# An antibody Fv against arsenate reductase

The target is arsenate reductase, an enzyme that reduces arsenate to arsenite. The site comprises the end of a helix, the loop that follows it and a second helix near the C-terminus.

Target sequence: MIKMYGIKNCDTIKKAQKFLINHQVDFEFIDFRDNPIDKTKLQTFVDKLTWEKLINKRSITYRNLNDEEKDNITLELVLKNPTLIKRPVLVTNNDIMVGFSEKSYLELC

Starting Fv: VH: QVQLQESGPGLVKPSETLSLTCTVSGFSVSSYHWHWVRQAPGKGLEWLGVISRNGFSEYNTPFTSRLTISVDTSKNQFSLKLSSVTAADTAVYYCARTDIAPLDHWGQGTLVTVSS VL: EIVLTQSPDFQSVTPKEKVTITCRASQSVYYFLHWYQQKPDQSPKLLIKHISTLASGIPSRFSGSGSGTDFTLTINSLEAEDAATYYCQQTYNLPNTFGQGTKLEIK

Predicted structure:
């Protein structure tokens, strides 16, 4: 089962969901606010993607971090501040993807 | 044998709600995606919306404020409600099924006339 | 929204001739382009799916081709029973839009 992590009502999440539904790709949506990501799951994302790909440096949350925090992103920091995570995070059997693009999602069809 | 059959009133007054039901035979309504398409007299096909087997729905942009598509699994049916109708909503209404993208099964269609 | 433009709107043709109908999409729809046939007073019928795959029971005189934004439905030897209106549809994005239709009549 494909899992989509993110925040409900975000425009990018809505676009990603519409694309998968239109192409008959089943998925489970997991809202970070309702189901906080645990340390093990976050480590899995980081191991596959690295912090560089995973962290939304354009978020207000990131911009409000101090210089020490920006230089040393930790699991604990991100667990407390899940809006640092780019969205959606799409977990398939073979891959972990961040953000939405129609071209990349087409490969799931 | 797979069949889709539309039912509902053939005449609806302006400003009222057009209500149609599609009865599905041969499949569970829970197993596929279900569409409504209409065709005004002498005109082309217009896609109205879809309800997915997961319960998600999406409507064509002009109809987002007026259209509701819903499923009744106990009766193996799905339905359309289009509010605040005008003469421009006079059309033949089709229900249809998606199997991996294209609309592979269609109902017979039912003419709905919007008139005083 | 993806707009599909068919050409021609109408064509009067002699039996046994080759007929070509085109469909142009306003953006790439990849292979998610399908064709439907609608005879007078009937429901539409799936004719061709995914550009070129004939639906079950469709005669081999029908074929589809194209890619990306430009697609063609071909009837190699027109039969009288092929008098109908033909529609293309894209299912790449919601809403799943139709072309405006091409009506074929027999001379």
């Amino acid at each position: 089962m494909i899992k989509m992590y993110g925040i409900k009502n975000c425009d990018t999440i809505k676009k990603a969901q519409k694309f998968l539904i239109n192409h008959q790709v089943d998925f489970e949506f997991i809202d970070f606010r309702d189901n906080p990501i645990d340390k093990t799951k976050l480590q899995t994302f980081v191991d596959k993607l690295t912090w560089e790909k995973l962290i939304n440096k354009r978020s207000i949350t990131y911009r409000n971090l101090n210089d020490e925090e920006k230089d040393n992103i930790t699991l604990e920091l991100v667990l407390k501040n899940p809006t640092l995570i780019k969205r959606p995070v799409l977990v398939t059997n073979n891959d972990i993807m961040v953000g939405f693009s129609e071209k990349s999602y087409l490969e799931l069809c | 044998q797979v069949q889709l059959q539309e039912s509902g009133p053939g005449l609806v007054k302006p400003s009222e709600t057009l209500s149609l039901t599609c009865t599905v035979s041969g499949f569970s309504v829970s197993s596929y995606h279900w569409h409504w398409v209409r065709q005004a007299p002498g005109k082309g096909l217009e896609w109205l919306g879809v309800i997915s087997r997961n319960g998600f729905s999406e409507y064509n942009t002009p109809f987002t404020s007026r259209l509701t598509i819903s499923v009744d699994t106990s009766k193996n049916q799905f339905s359309l409600k289009l509010s605040s109708v005008t003469a421009a909503d006079t059309a033949v209404y089709y229900c249809a099924r998606t199997d991996i993208a294209p609309l592979d099964h269609w109902g017979q269609g039912t003419l709905v006339t919007v008139s005083s | 929204e993806i707009v599909l433009t068919q050409s021609p709107d109408f064509q009067s043709v002699t039996p046994k001739e080759k007929v070509t109908i085109t469909c142009r999409a306003s953006q790439s729809v990849y292979y998610f382009l399908h064709w439907y046939q609608q005879k007078p007073d009937q429901s539409p019928k799936l004719l061709i799916k995914h550009i070129s795959t004939l639906a079950s029971g469709i005669p081999s005189r029908f074929s589809g081709s194209g890619s990306g934004t430009d697609f063609t439905l071909t009837i190699n030897s027109l039969e009288a029973e092929d008098a109908a209106t033909y529609y293309c549809q894209q299912t790449y994005n919601l809403p799943n839009t139709f072309g405006q239709g091409t009506k074929l009549e027999i001379k």

Numbering is sequential along each chain, and binder residues are labelled heavy or light. None of these binders has been made or tested; structures and binding effects alike are computed. Each trial alters the working design, the highest-ranked variant up to that point.

## Contacts along the two helices

Trial 1 combines heavy E58→Q and light T91→H. The glutamate forms a salt bridge with target K18, and the threonine has a backbone hydrogen bond to target N22. The variant's predicted engagement with the target fades. It has no reliable pose, so lost charge pairing and crowding by the histidine are only possible explanations.

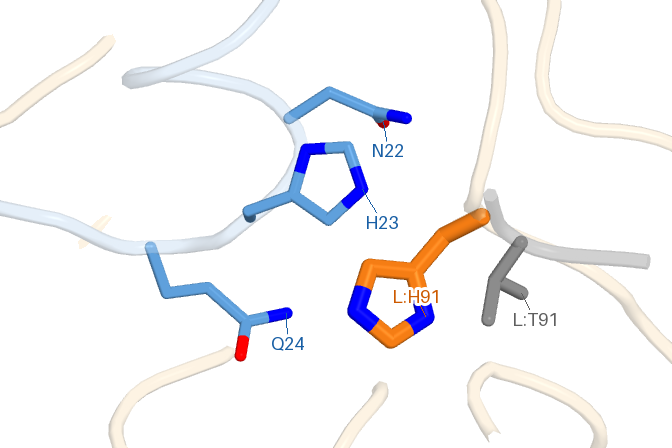
Light T91→H near target N22, H23 and Q24, with the old side chain gray, the new one orange and target residues blue. Here and below, any dashes link polar atoms that lie close in one sampled model; the description keeps to bonds found in a majority of the models.

Trial 2 makes light Y30→V and light F32→Q. Both rings rest on target L106, and the phenylalanine also meets target H23. The modelled grip loosens. The new contacts are uncertain, but removing both rings plausibly uncovers a hydrophobic patch.

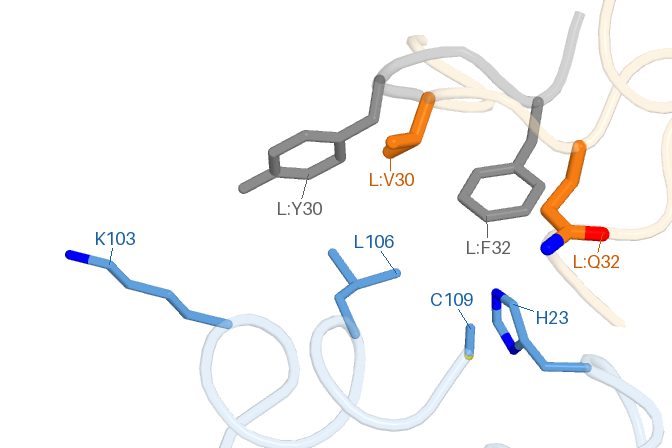
Light Y30→V and F32→Q beside target H23, K103, L106 and C109.

Trial 3 pairs heavy I100→L with light Y92→N. The isoleucine grazes target Q24, while the tyrosine lies against target F19, E102 and L106 and has backbone hydrogen bonds to target N22 and H23. Evaluated computationally, the pair hurts binding. No dependable structure emerges; asparagine may be too short and polar for this surface, though neither replacement is tested alone.

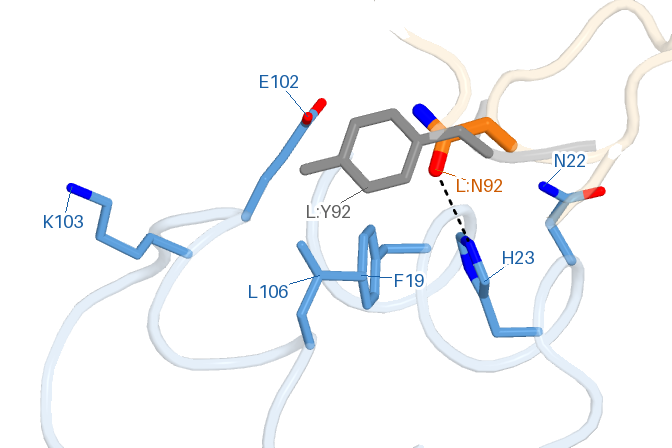
Light Y92→N among target F19, N22, H23, E102, K103 and L106.

Trial 4 makes just light F32→M, at the contact with target H23 and L106. Were the binder to take it on, the expected result would be a loss of binding. The pose is unresolved, but since methionine is also hydrophobic, the ring's flat, rigid shape probably matters.

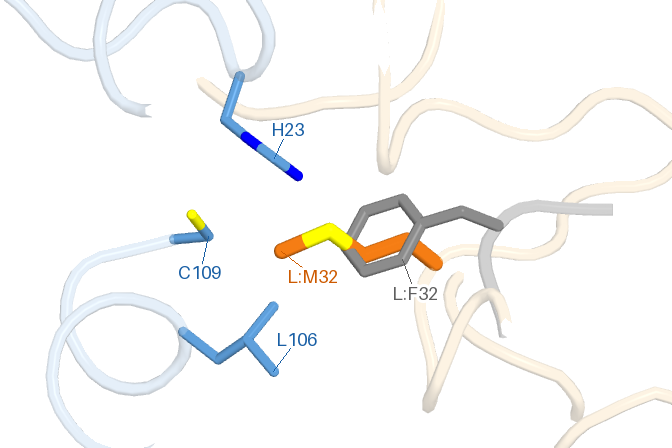
Light F32→M with target H23, L106 and C109.

Trial 5 makes heavy F56→L and light N96→L. The phenylalanine leans on target I21, and the asparagine hydrogen-bonds to target N22. Engagement is predicted to weaken. The variant cannot be placed with confidence. A leucine side chain cannot supply the amide's hydrogen bond, which is one plausible cost.

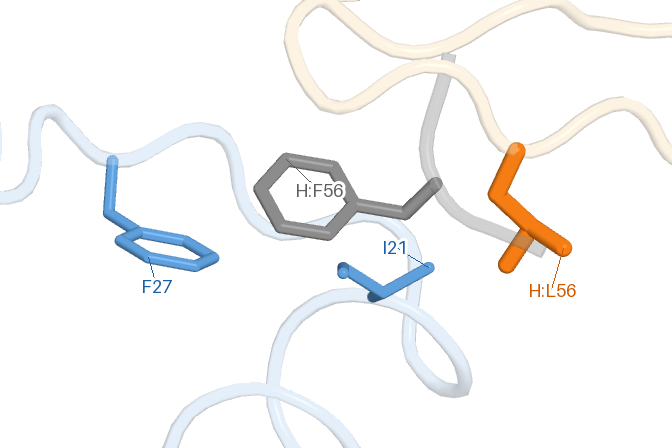
Heavy F56→L near target I21 and F27.

Trial 6 combines heavy F56→I, over target I21, with light Y92→D, against target F19, E102 and L106. The computed grip slackens. Without a trustworthy pose the cause stays open, although an aspartate near target E102 could be repelled.

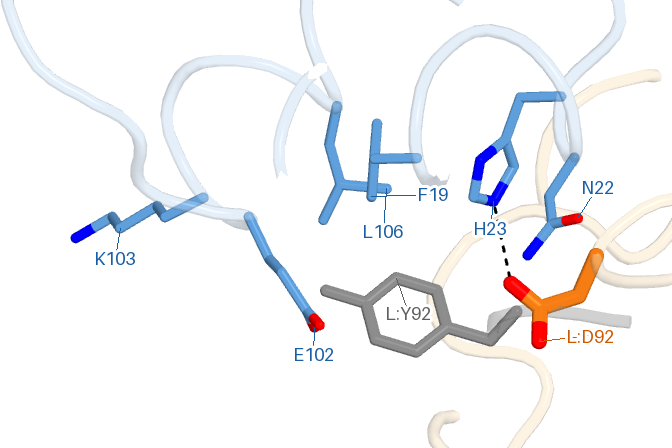
Light Y92→D with target F19, N22, H23, E102, K103 and L106.

Trial 7 makes heavy E58→G and light Y30→A, changing the salt-bridge partner of target K18 and a ring on target L106. In the calculation, this hurts binding. The resulting contacts are unknown, but such small residues probably cannot reach the old partners.

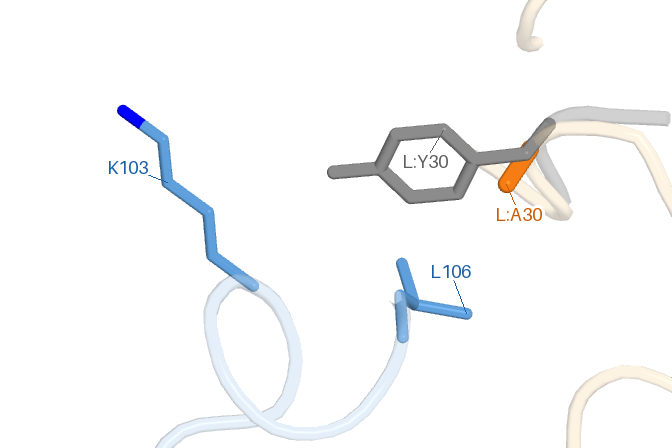
Light Y30→A beside target K103 and L106.

## The CDR3 loops and their surroundings

Trial 8 pairs heavy E58→I with heavy A101→R. The glutamate pairs with target K18, and the alanine has a backbone hydrogen bond to target Q24. Adopting both would be expected to cost binding. The model settles on no clear pose; the missing charge, the arginine's bulk or both could be responsible.

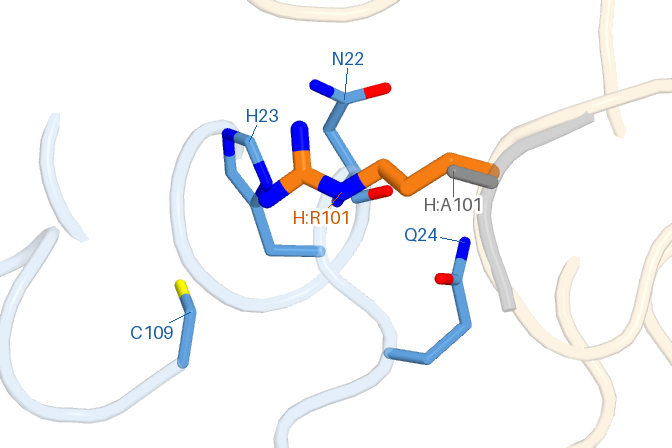
Heavy A101→R, overlaid on the working design's pose, with target N22, H23, Q24 and C109.

Trial 9 makes heavy I100→F, which changes a glancing contact with target Q24, and light F32→P, at the ring on target H23 and L106. Predicted engagement fades, and the placement is uncertain. Given trial 4, losing that ring may be explanation enough, and proline could also distort the loop.

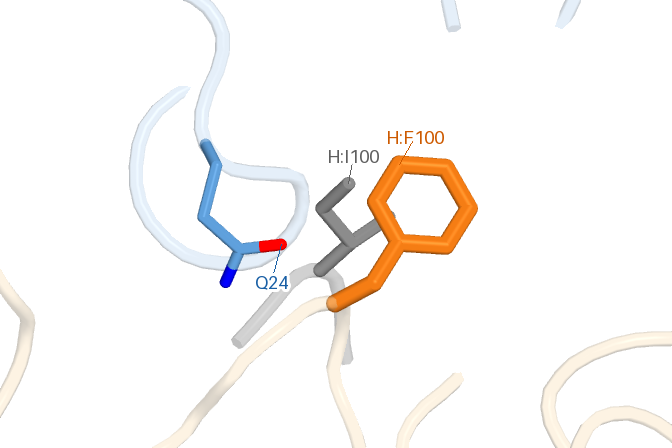
Heavy I100→F, superposed on the working design's pose, near target Q24.

Trial 10 makes light Y92→K and light L94→K. The tyrosine spans target F19, E102 and L106, and the leucine sits against target N22. The grip is predicted to loosen. There is no firm structure to inspect, but burying charged lysines may cost more than any attraction to target E102 repays. The starting Fv remains the working design.

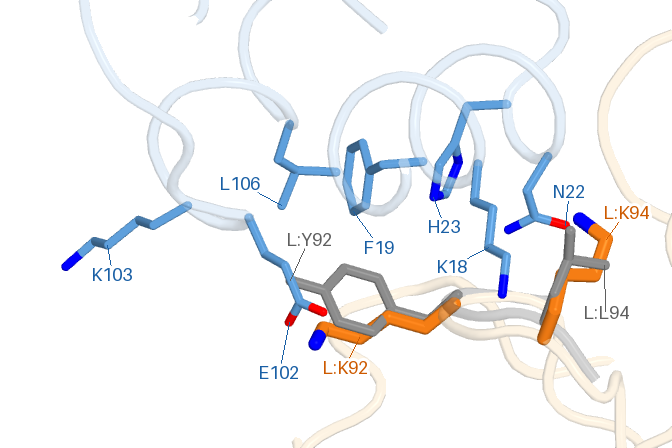
Light Y92→K and L94→K, overlaid on the working design's pose, with target K18, F19, N22, H23, E102, K103 and L106.

## Aromatic positions around the helix end

Trial 11 makes heavy H33→Y, where the histidine lies against target Q24. Binding is computed for this replacement alone, and it helps greatly, so the variant becomes the working design. The tyrosine keeps that contact, reaches target I21 and hydrogen-bonds to target D26. Heavy R53 gains packing against target D26, and heavy E58 against target I21, while light Y30 leaves target L106 and light Y92 leaves target F19. The longer, hydroxyl-tipped side chain probably succeeds by bridging helix and loop.

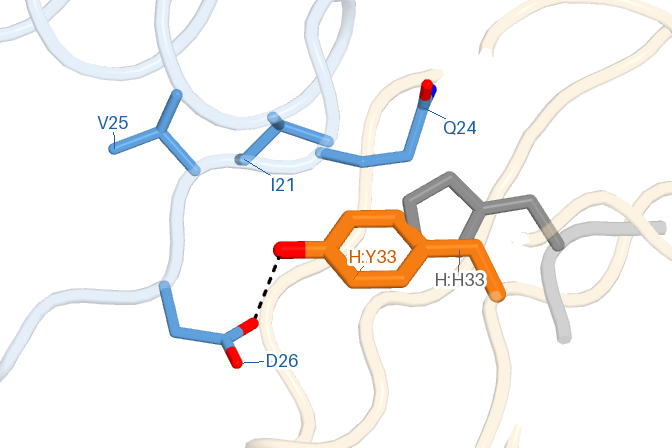
Heavy H33→Y with target I21, Q24, V25 and D26.

Trial 12 makes light Y92→L. The tyrosine now hydrogen-bonds to target E102 and touches target L106, alongside its backbone bonds to target N22 and H23. Were the binder to take on leucine, predicted binding would be about the same, and the working design keeps tyrosine. Only the backbone bonds survive, suggesting that they matter more here than the ring.

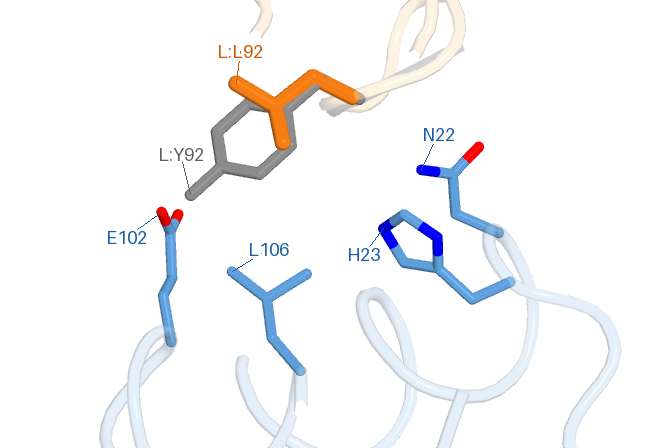
Light Y92→L beside target N22, H23, E102 and L106.

Trial 13 combines heavy F56→L and heavy S57→T. The phenylalanine covers target I21 and F27, while the serine has no lasting contact. Predicted engagement intensifies, and both replacements are carried forward. Leucine keeps the same partners, and threonine just brushes target I21. These similar contacts do little to explain the gain, and neither replacement can claim it alone. The same leucine appears in trial 5, which casts suspicion on light N96→L there, although the backgrounds differ.

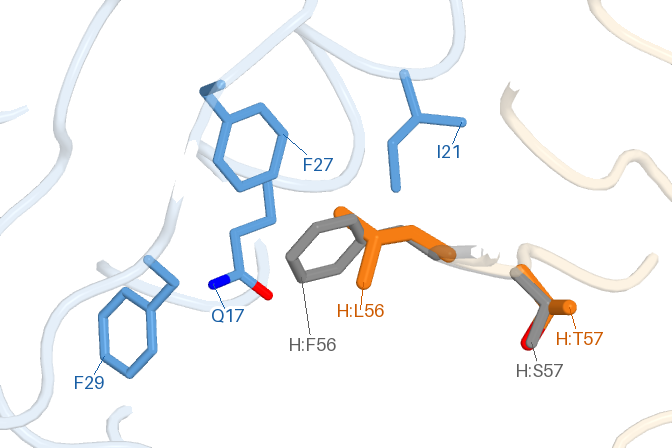
Heavy F56→L and S57→T near target Q17, I21, F27 and F29.

## Around target H23 and Q24

Trial 14 makes heavy D99→L, at a residue that only skims target Q24. The modelled grip loosens sharply, leaving no credible pose. So slight a contact does not explain the loss; the aspartate may instead help hold heavy CDR3 in shape.

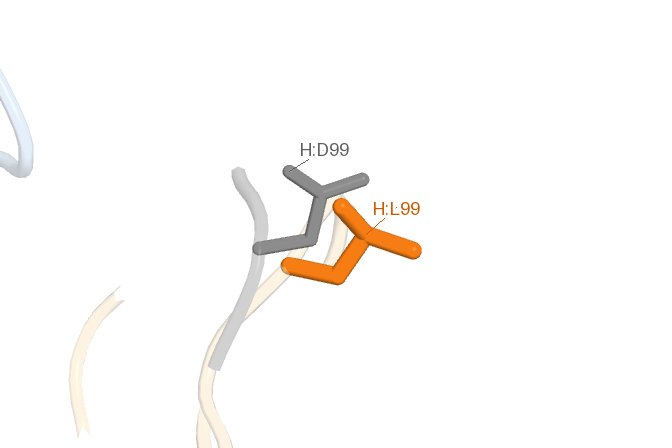
Heavy D99→L, overlaid on the working design's pose, with no target residue close enough to draw.

Trial 15 pairs heavy Y33→H with light F32→Y. The tyrosine bridges target I21, Q24 and D26, and the phenylalanine meets target H23 and L106. On evaluation, the pair badly hurts predicted binding. No pose is dependable. Undoing trial 11 could account for the loss, so the light-chain replacement cannot be judged separately.

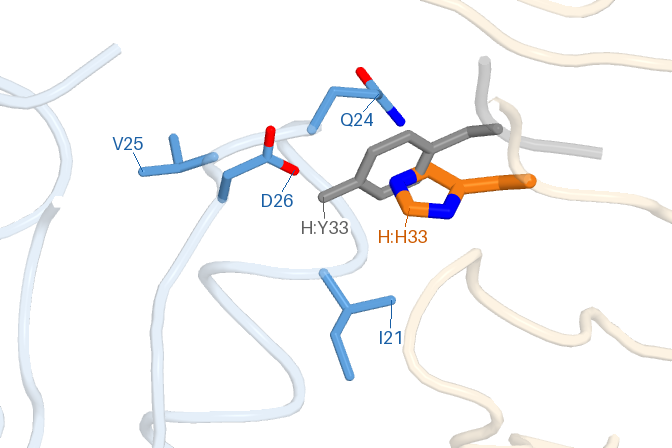
Heavy Y33→H with target I21, Q24, V25 and D26.

Trial 16 makes heavy I100→K and heavy A101→S, where both residues now have only marginal contact with target Q24. Taking them on would be expected to improve binding, and both join the working design. Each new residue has a backbone hydrogen bond to target Q24, as heavy D99 now does, and heavy T98 also gains a hydrogen bond to it. The loop probably settles more closely around the glutamine, though the contributions of lysine and serine cannot be separated.

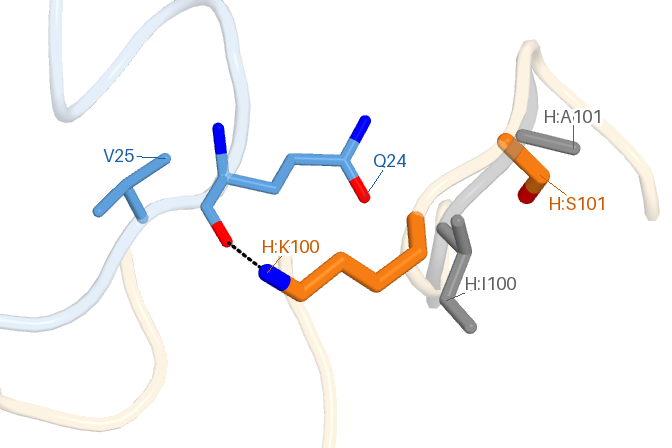
Heavy I100→K and A101→S beside target Q24 and V25.

Trial 17 combines heavy T98→L and light F32→H. The threonine hydrogen-bonds to target Q24, and the phenylalanine rests on target H23 and L106. Computed engagement falls steeply. Leucine touches target Q24 without the hydrogen bond, and histidine holds no stable contact. Heavy D99 and S101 lose their backbone bonds to target Q24, and heavy L56 leaves target I21. New bonds from heavy R53 and N54 to the backbone of target Q24 and F27, respectively, do not compensate. The Fv appears to shift as both parts of the interface are disturbed.

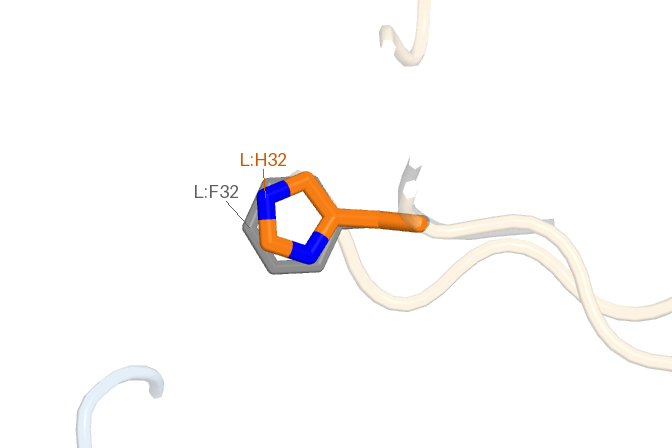
Light F32→H, with the old binder laid onto the new pose and no target residue near enough to draw.

Trial 18 makes heavy T57→Y and light F32→V. The threonine has no persistent contact in the working design, whereas the phenylalanine spans target H23 and L106. The predicted grip loosens. Tyrosine merely grazes target I21, and valine keeps target H23 but loses target L106, which light Y31 now touches. Valine is probably too short to stand in for the ring, though the heavy-chain replacement may contribute.

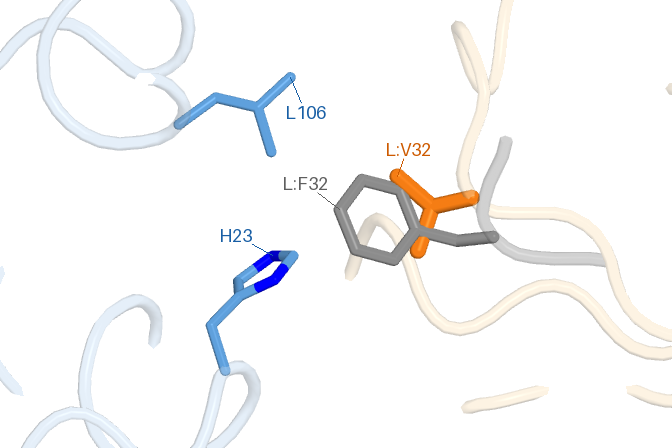
Light F32→V with target H23 and L106.

## The whole interface

The best design is the one from trial 16, carrying heavy H33→Y, F56→L, S57→T, I100→K and A101→S with an unchanged light chain. It ranks far above the start in predicted binding, and its interface is modelled with confidence.

Final Fv: VH: QVQLQESGPGLVKPSETLSLTCTVSGFSVSSYYWHWVRQAPGKGLEWLGVISRNGLTEYNTPFTSRLTISVDTSKNQFSLKLSSVTAADTAVYYCARTDKSPLDHWGQGTLVTVSS VL: EIVLTQSPDFQSVTPKEKVTITCRASQSVYYFLHWYQQKPDQSPKLLIKHISTLASGIPSRFSGSGSGTDFTLTINSLEAEDAATYYCQQTYNLPNTFGQGTKLEIK

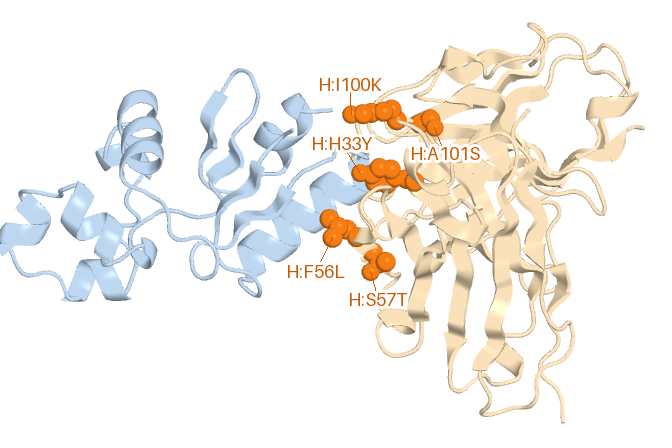
The final complex, with the target pale blue, the binder pale orange and side chains that differ from the start as orange spheres.

On the heavy chain, the predictions most clearly favor tyrosine at position 33, where it packs against target I21 and Q24 and hydrogen-bonds to target D26. Heavy R53 supplies a positive partner for that aspartate. Heavy L56, accompanied by T57, gives hydrophobic cover to target I21 and F27, and heavy E58 lies against target K18 and I21. Target Q24 is best served by hydrogen bonds from heavy T98, D99, K100 and S101, mostly involving backbone, so loop shape probably counts as much as side-chain chemistry.

On the light chain, the predictions favor phenylalanine at position 32 against target H23 and L106, with light Y30 also on that leucine. Target N22 is held by light N96, by packing from light L94 and by backbone bonds at light T91 and Y92. Light position 92 accepts tyrosine or leucine, whereas asparagine, aspartate and lysine there appear only in losing pairs.

The predictions argue against histidine at heavy 33, leucine at heavy 99 and giving up light F32, since every variant lacking it ranks lower, though only methionine is tried alone. They also counsel keeping the polar side chains of heavy E58, heavy T98 and light N96, more tentatively because that evidence comes from paired replacements.